Side-chain changes at the interface between a nanobody and an HTH HARE-type domain

The target was an HTH HARE-type domain-containing protein from Bacillota, possibly a single domain of it, with the sequence: MPGKQNNYTLHEAMKIVLSEAENKTMHASELADEIYRRRLYLKKDGSKAQYTQIRARCGHYSELFEALPGNYIKLKEGVE

The starting binder was a nanobody (VHH) with the sequence: EVQLVESGGGLVQPGGSLRLSCAASGFTFSHYSMAWFRQAPGKEREGVSGILLIFGNTYYADSVKGRFTISSDNAKNTVYLQMNSLRPEDTAVYYCARMFFDLRNPFRVDEKTYWGKGTLVTVSS

The site considered here comprised the target's helical residues E12, K15, I16, S19, E20 and R38 and its loop residues Y8, A21, K24, R39, L40, V79 and E80. Residues are numbered sequentially along each chain, not by an antibody scheme. All structures and binding effects described here were computed, and none was measured. At each step, a script changed the working design, meaning the best so far, and the variant was compared with it.

The first step was L52I, which moved a side-chain branch closer to the backbone in the binder's CDR2. The starting design could not be placed reliably on the target, so L52 had no assignable partners. Predicted affinity decreased. The variant could not be placed either, leaving no contacts to explain the result.

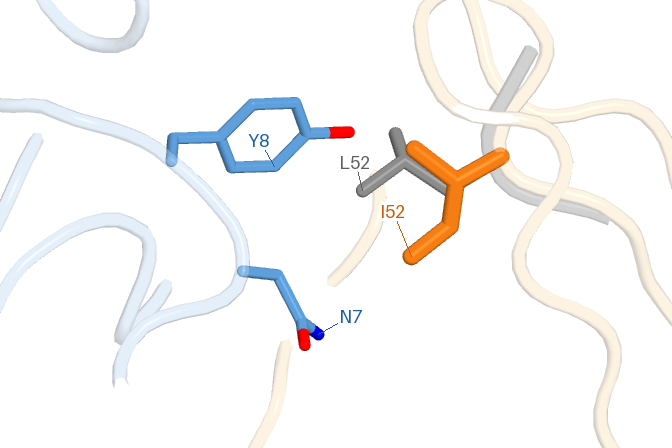
L52I near target N7 and Y8, with the old side chain in gray, the new one in orange and target residues in blue. Throughout, dashed lines are the polar contacts of just the one model drawn; some don't hold up in repeat predictions, and the text doesn't count them.

In CDR3, D102N neutralized an aspartate whose contacts were likewise unknown. The calculation disfavored this change, and the binding mode remained unresolved.

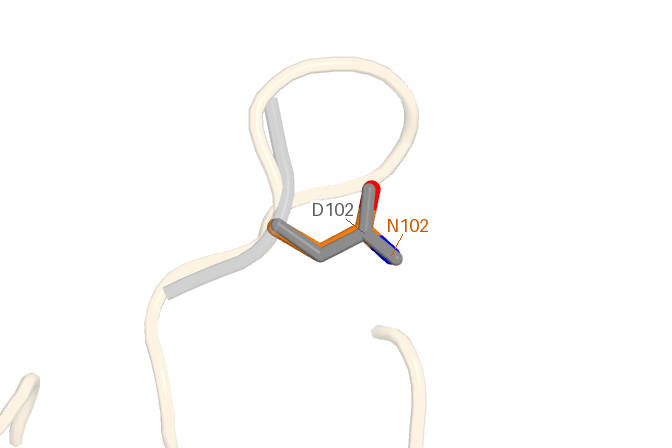
D102N, with no target residue close enough to be drawn.

The next step, Y32K/F100Y/D102S/L103K, made CDR1 and CDR3 more polar and more positive at positions with no established partners. This variant was predicted to bind worse. It had no dependable placement, and no single change could be blamed.

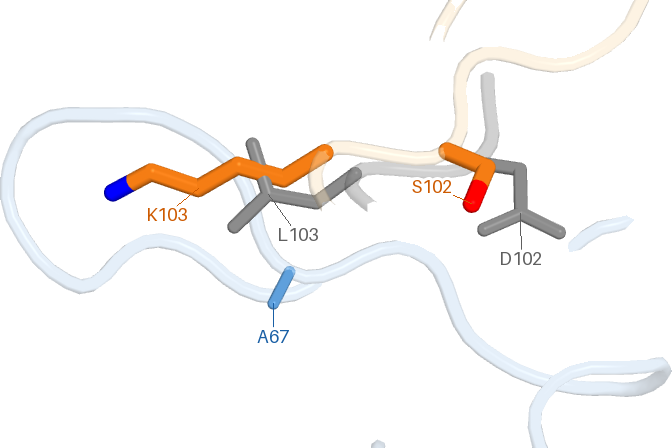
L103K and D102S, shown with target A67.

L52F/F55W/D102A/L103T enlarged two CDR2 side chains and shortened two in CDR3, again without known contacts for the originals. Predicted affinity was lower, and the complex was too uncertain to suggest why.

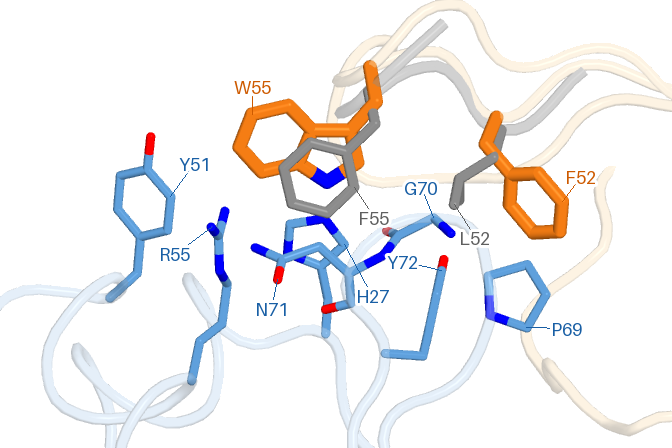
F55W and L52F, with target residues including H27, Y51, R55 and Y72.

I54H replaced a hydrophobic CDR2 residue, its partners undefined, with a polar ring. The change was disfavored by the calculation and yielded no interpretable interface.

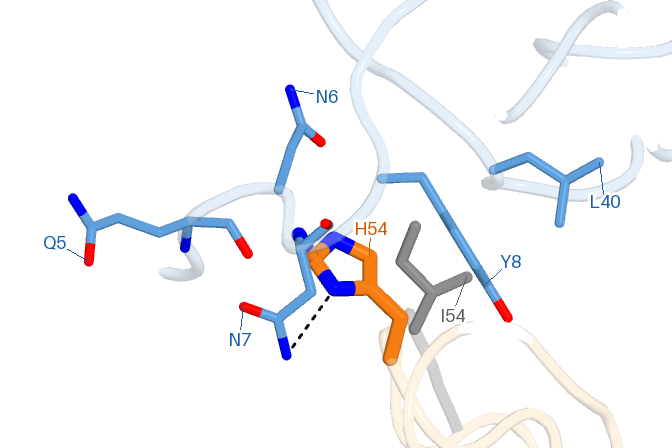
I54H with target Q5, N6, N7, Y8 and L40.

H31L made the opposite kind of exchange in CDR1, where the histidine had no assigned contacts. Predicted affinity decreased, with the nanobody's orientation still unsettled.

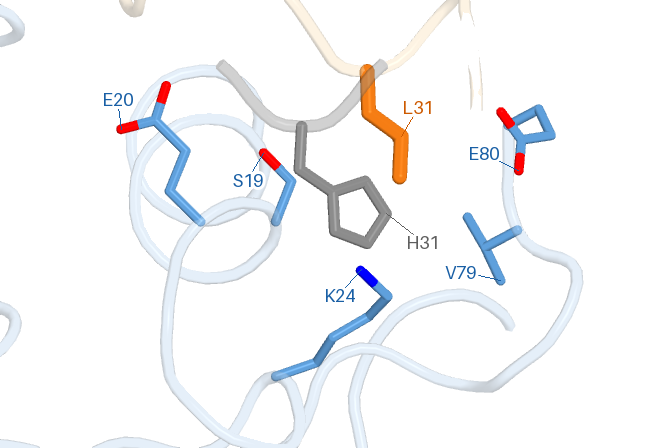
H31L with target S19, E20, K24, V79 and E80.

Y32E put an acid in place of the neighboring tyrosine, whose partners were also unknown. The variant was predicted to bind worse and gave no reliable structure, so the starting sequence remained the working design.

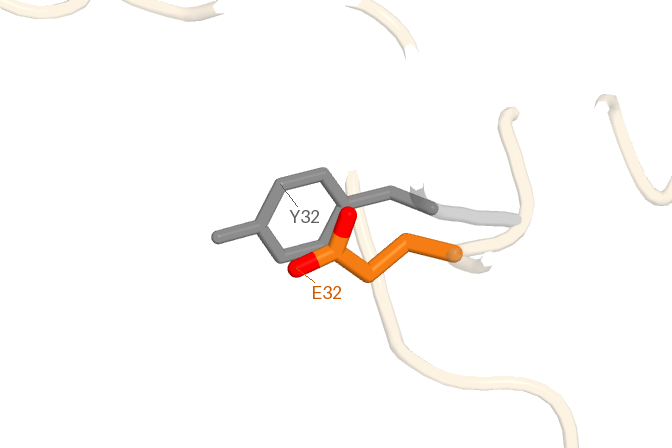
Y32E, with no target residue within drawing distance.

F100L exchanged a CDR3 aromatic ring of undetermined contacts for a smaller aliphatic side chain. Predicted affinity increased, and the change was carried forward. The nanobody now took up a credible position, with L100 against target E20 and R38. Leucine may have fitted beside the aliphatic parts of these charged side chains where the rigid ring could not, although the earlier models were too uncertain to demonstrate a clash.

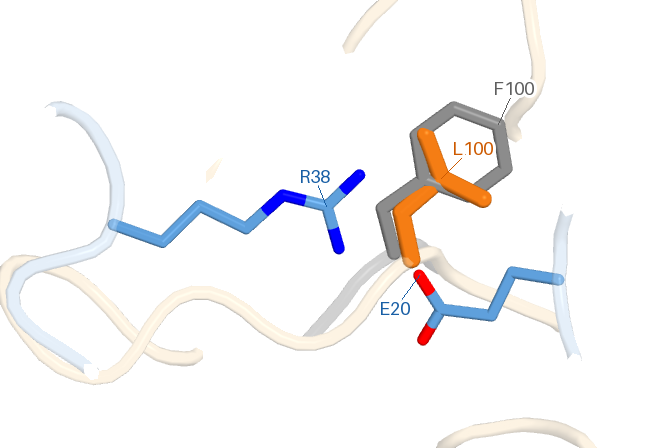
F100L beside target E20 and R38.

Y32F/L52F/F55W/L100V then altered several parts of this interface. Binder Y32 and L100 had rested on target E20, with L100 also reaching R38. Binder L52 and F55 had covered target Y8 and I16, with F55 extending to E12. Predicted affinity decreased sharply, and the defined binding mode was lost. Larger rings may have crowded the target's Y8 and I16, or valine may have been too short at position 100, but the step did not separate these possibilities.

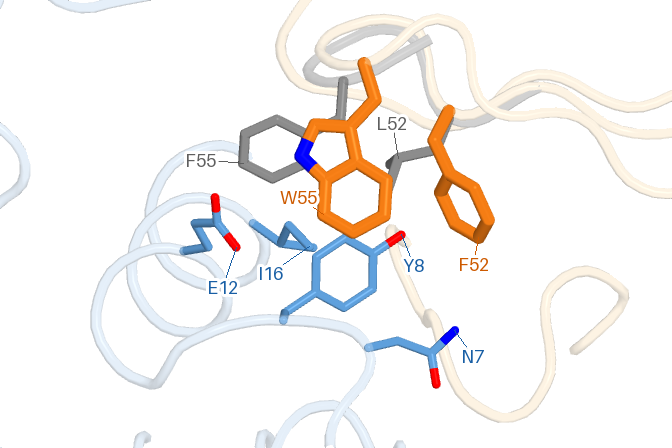
F55W and L52F laid onto the earlier design's pose, with target N7, Y8, E12 and I16.

R104Q removed a positive charge from CDR3, where the arginine had lain against the similarly charged target R39. Predicted affinity was essentially unchanged, and the change was not kept. The glutamine retained contact with R39 and hydrogen-bonded to it, while its backbone bonded to that of target R38. These apparently better contacts did not account for the neutral result.

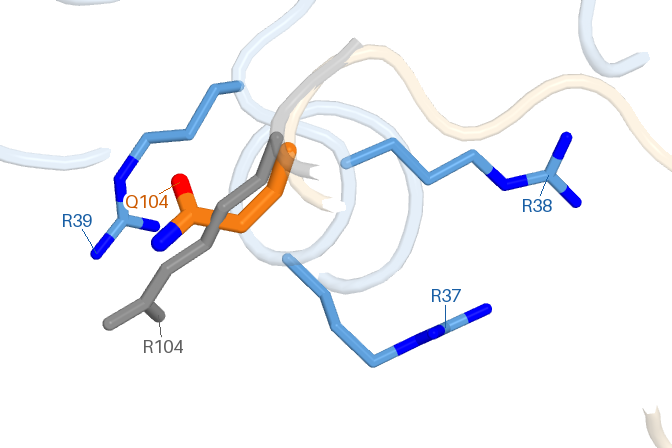
R104Q with target R37, R38 and R39.

R104G removed the same arginine side chain altogether from beside target R39. This variant was predicted to bind better and became the working design. Glycine's only contact was a main-chain hydrogen bond with the backbone of target R38. Since glutamine had also removed the repulsion and formed this bond, neither feature seemed sufficient alone. More plausibly, glycine's small size or conformational freedom let the loop meet the target backbone with less strain.

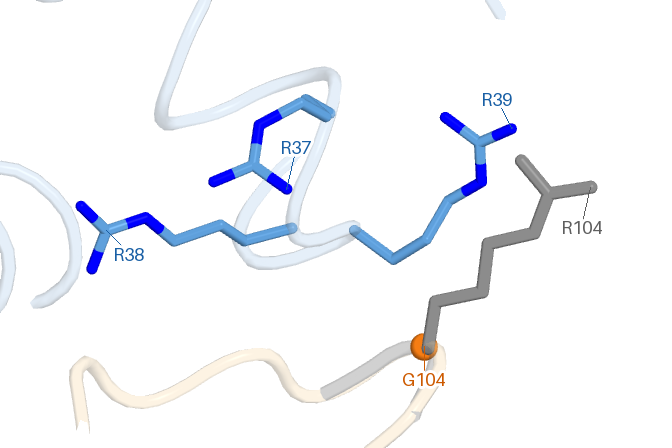
R104G with target R37, R38 and R39.

F55N placed a small amide where the CDR2 phenylalanine had lain across target Y8, E12 and I16. The calculation strongly disfavored it, and the nanobody could no longer be positioned with confidence. As a single change, it suggested that this patch needed nonpolar cover, which asparagine is poorly suited to provide.

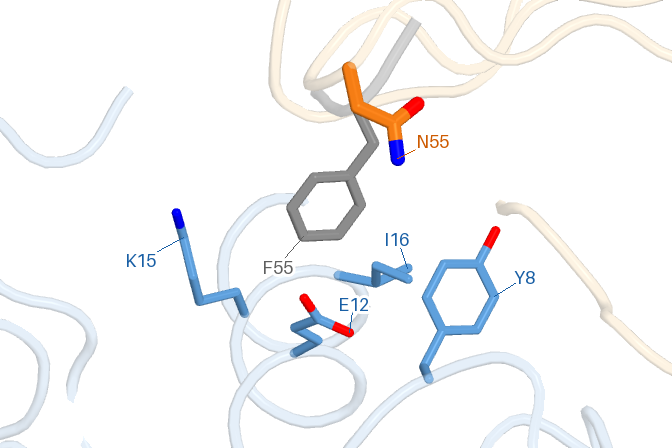
F55N laid onto the earlier design's pose, with target Y8, E12, K15 and I16.

The following step was H31Y/S33D/F101V/R108K. Binder H31 had hydrogen-bonded to target S19 and touched K24, while binder S33 had grazed target E20. Binder F101 had packed against target Y8, I16 and L40, with its backbone bonded to E20 and R38, and binder R108 had sat near the like charge of target R37. Predicted affinity was much lower, and no reliable placement survived. Loss of the F101 ring was one plausible cause, as was an acid introduced near target E20, but neither was tested alone.

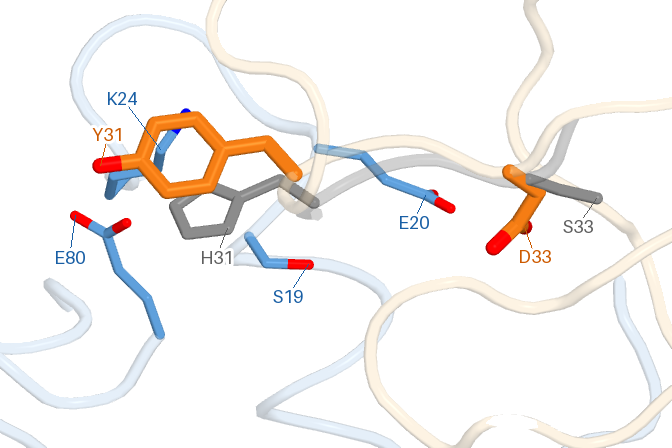
H31Y and S33D laid onto the earlier design's pose, with target S19, E20, K24 and E80.

H31R/F55I/N57D/L103G involved all three CDRs. Binder H31 had engaged target S19 and K24, binder F55 had covered target Y8, E12 and I16, and binder N57 had only brushed Y8. Binder L103 had leaned on target N7, Y8 and R39 while pairing with the R38 backbone. Predicted affinity was higher, and all four changes were carried forward.

In the new model, R31 kept the histidine's contacts, added a hydrogen bond to the backbone of target A21 and reached target E80. I55 covered the same patch as phenylalanine, suggesting that hydrophobicity mattered there more than aromaticity. D57 hydrogen-bonded to target Y8, and G103 preserved the backbone pairing without leucine's packing. Elsewhere, binder I54 gained contact with target I16 and S19, whereas binder D102 lost a salt bridge to target R37. The added hydrogen bonds and packing may have outweighed the losses, but the gain could be assigned only to the set.

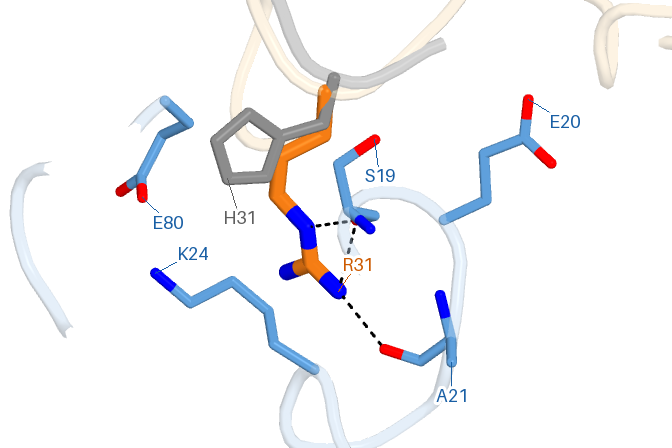
H31R with target S19, E20, A21, K24 and E80.

R31Q shortened and neutralized the arginine that had bonded to target S19 and A21 and rested against K24 and E80. The variant was predicted to bind far worse and lacked a trustworthy orientation. Arginine's reach and its several hydrogen-bond donors probably suited the target backbone at this helix end, and its charge may have complemented E80. Histidine had supported a defined complex in earlier working designs, however, so arginine was not the only residue tolerated.

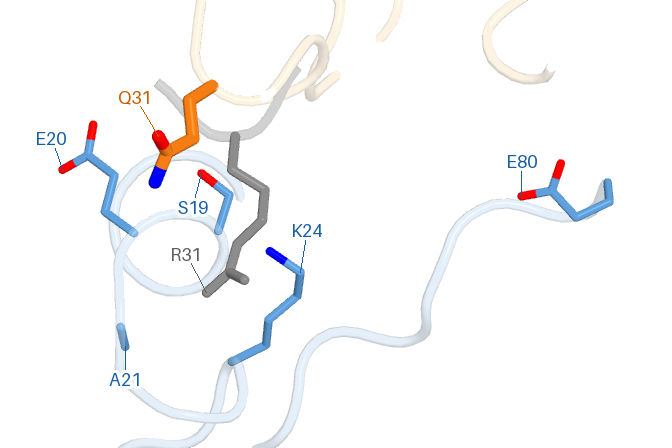
R31Q with target S19, E20, A21, K24 and E80.

R31H/L100Y/G103P/R108Y combined replacement of that arginine with changes in CDR3. There, L100 had touched target E20, G103 had paired with the backbone of target R38, and R108 had no persistent partner. A large decrease in predicted affinity followed, and the binding mode became uncertain. Proline lacks an amide hydrogen and restricts the backbone, so it may have disrupted the pairing, while tyrosine returned a ring to position 100. Their individual effects were not resolved.

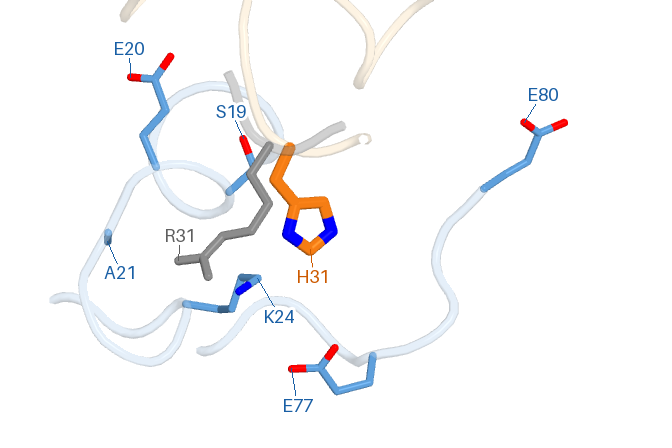
R31H with target S19, E20, A21, K24, E77 and E80.

S30K/R31H/Y32R/F101V also replaced the arginine at target S19 and A21. Binder S30 had made only glancing contact with target E80, binder Y32 had lain on target E20, and binder F101 had covered target Y8, I16 and L40. The combination was strongly disfavored by the calculation, although an interface could still be described. K30 found no steady partner, R32 stayed on target E20, and H31 lacked the contacts with target A21 and E80. V101 lost both the packing on target I16 and the backbone bond to E20.

Binder G104 also lost its bond to target R38, while binder L100 gained packing on R38 and binder G103 a backbone bond to target N7. Reduced contact at positions 31 and 101 offered a likely explanation, though no change was isolated.

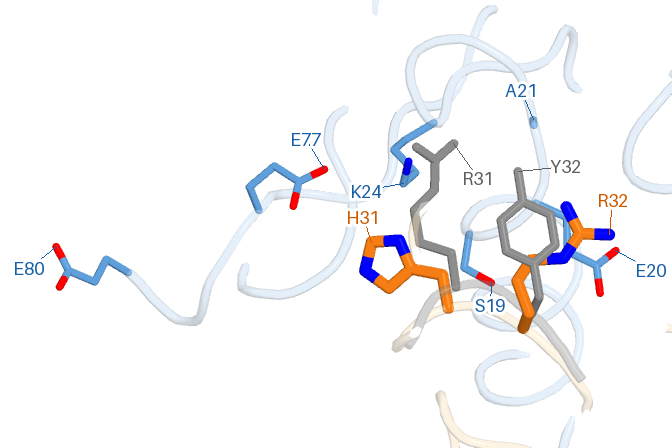
R31H and Y32R with target S19, E20, A21, K24, E77 and E80.

The best design overall carried H31R/F55I/N57D/F100L/L103G/R104G. Its predicted affinity was far higher than that of the start, and its interface was modelled with moderate confidence. Its sequence was: EVQLVESGGGLVQPGGSLRLSCAASGFTFSRYSMAWFRQAPGKEREGVSGILLIIGDTYYADSVKGRFTISSDNAKNTVYLQMNSLRPEDTAVYYCARMLFDGGNPFRVDEKTYWGKGTLVTVSS

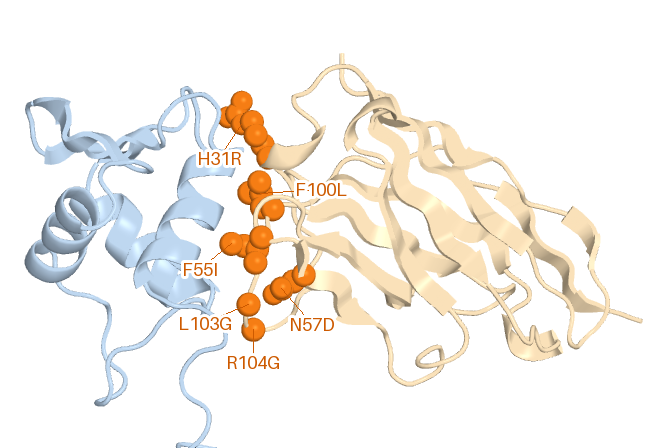
The whole final complex, with the target in pale blue, the binder in pale orange and side chains that differ from the start as orange spheres.

Taken together, the predictions favored a binder that covered target Y8, I16 and L40 with hydrophobic side chains, supplied here by L52, I54, I55 and F101, with D57 hydrogen-bonding to target Y8. They favored a long, positive hydrogen-bond donor, arginine, at binder position 31 against target S19, A21 and E80. In CDR3 they preferred leucine to phenylalanine at position 100, which shared target E20 with binder Y32. They also favored close backbone pairing with target R38 through glycines at 103 and 104, although only the latter was tested alone. The clearest things to avoid were a small polar residue at 55 and glutamine at 31. On the weaker evidence of combined changes, the predictions also disfavored larger rings at 52 and 55, valine at 101 and proline at 103.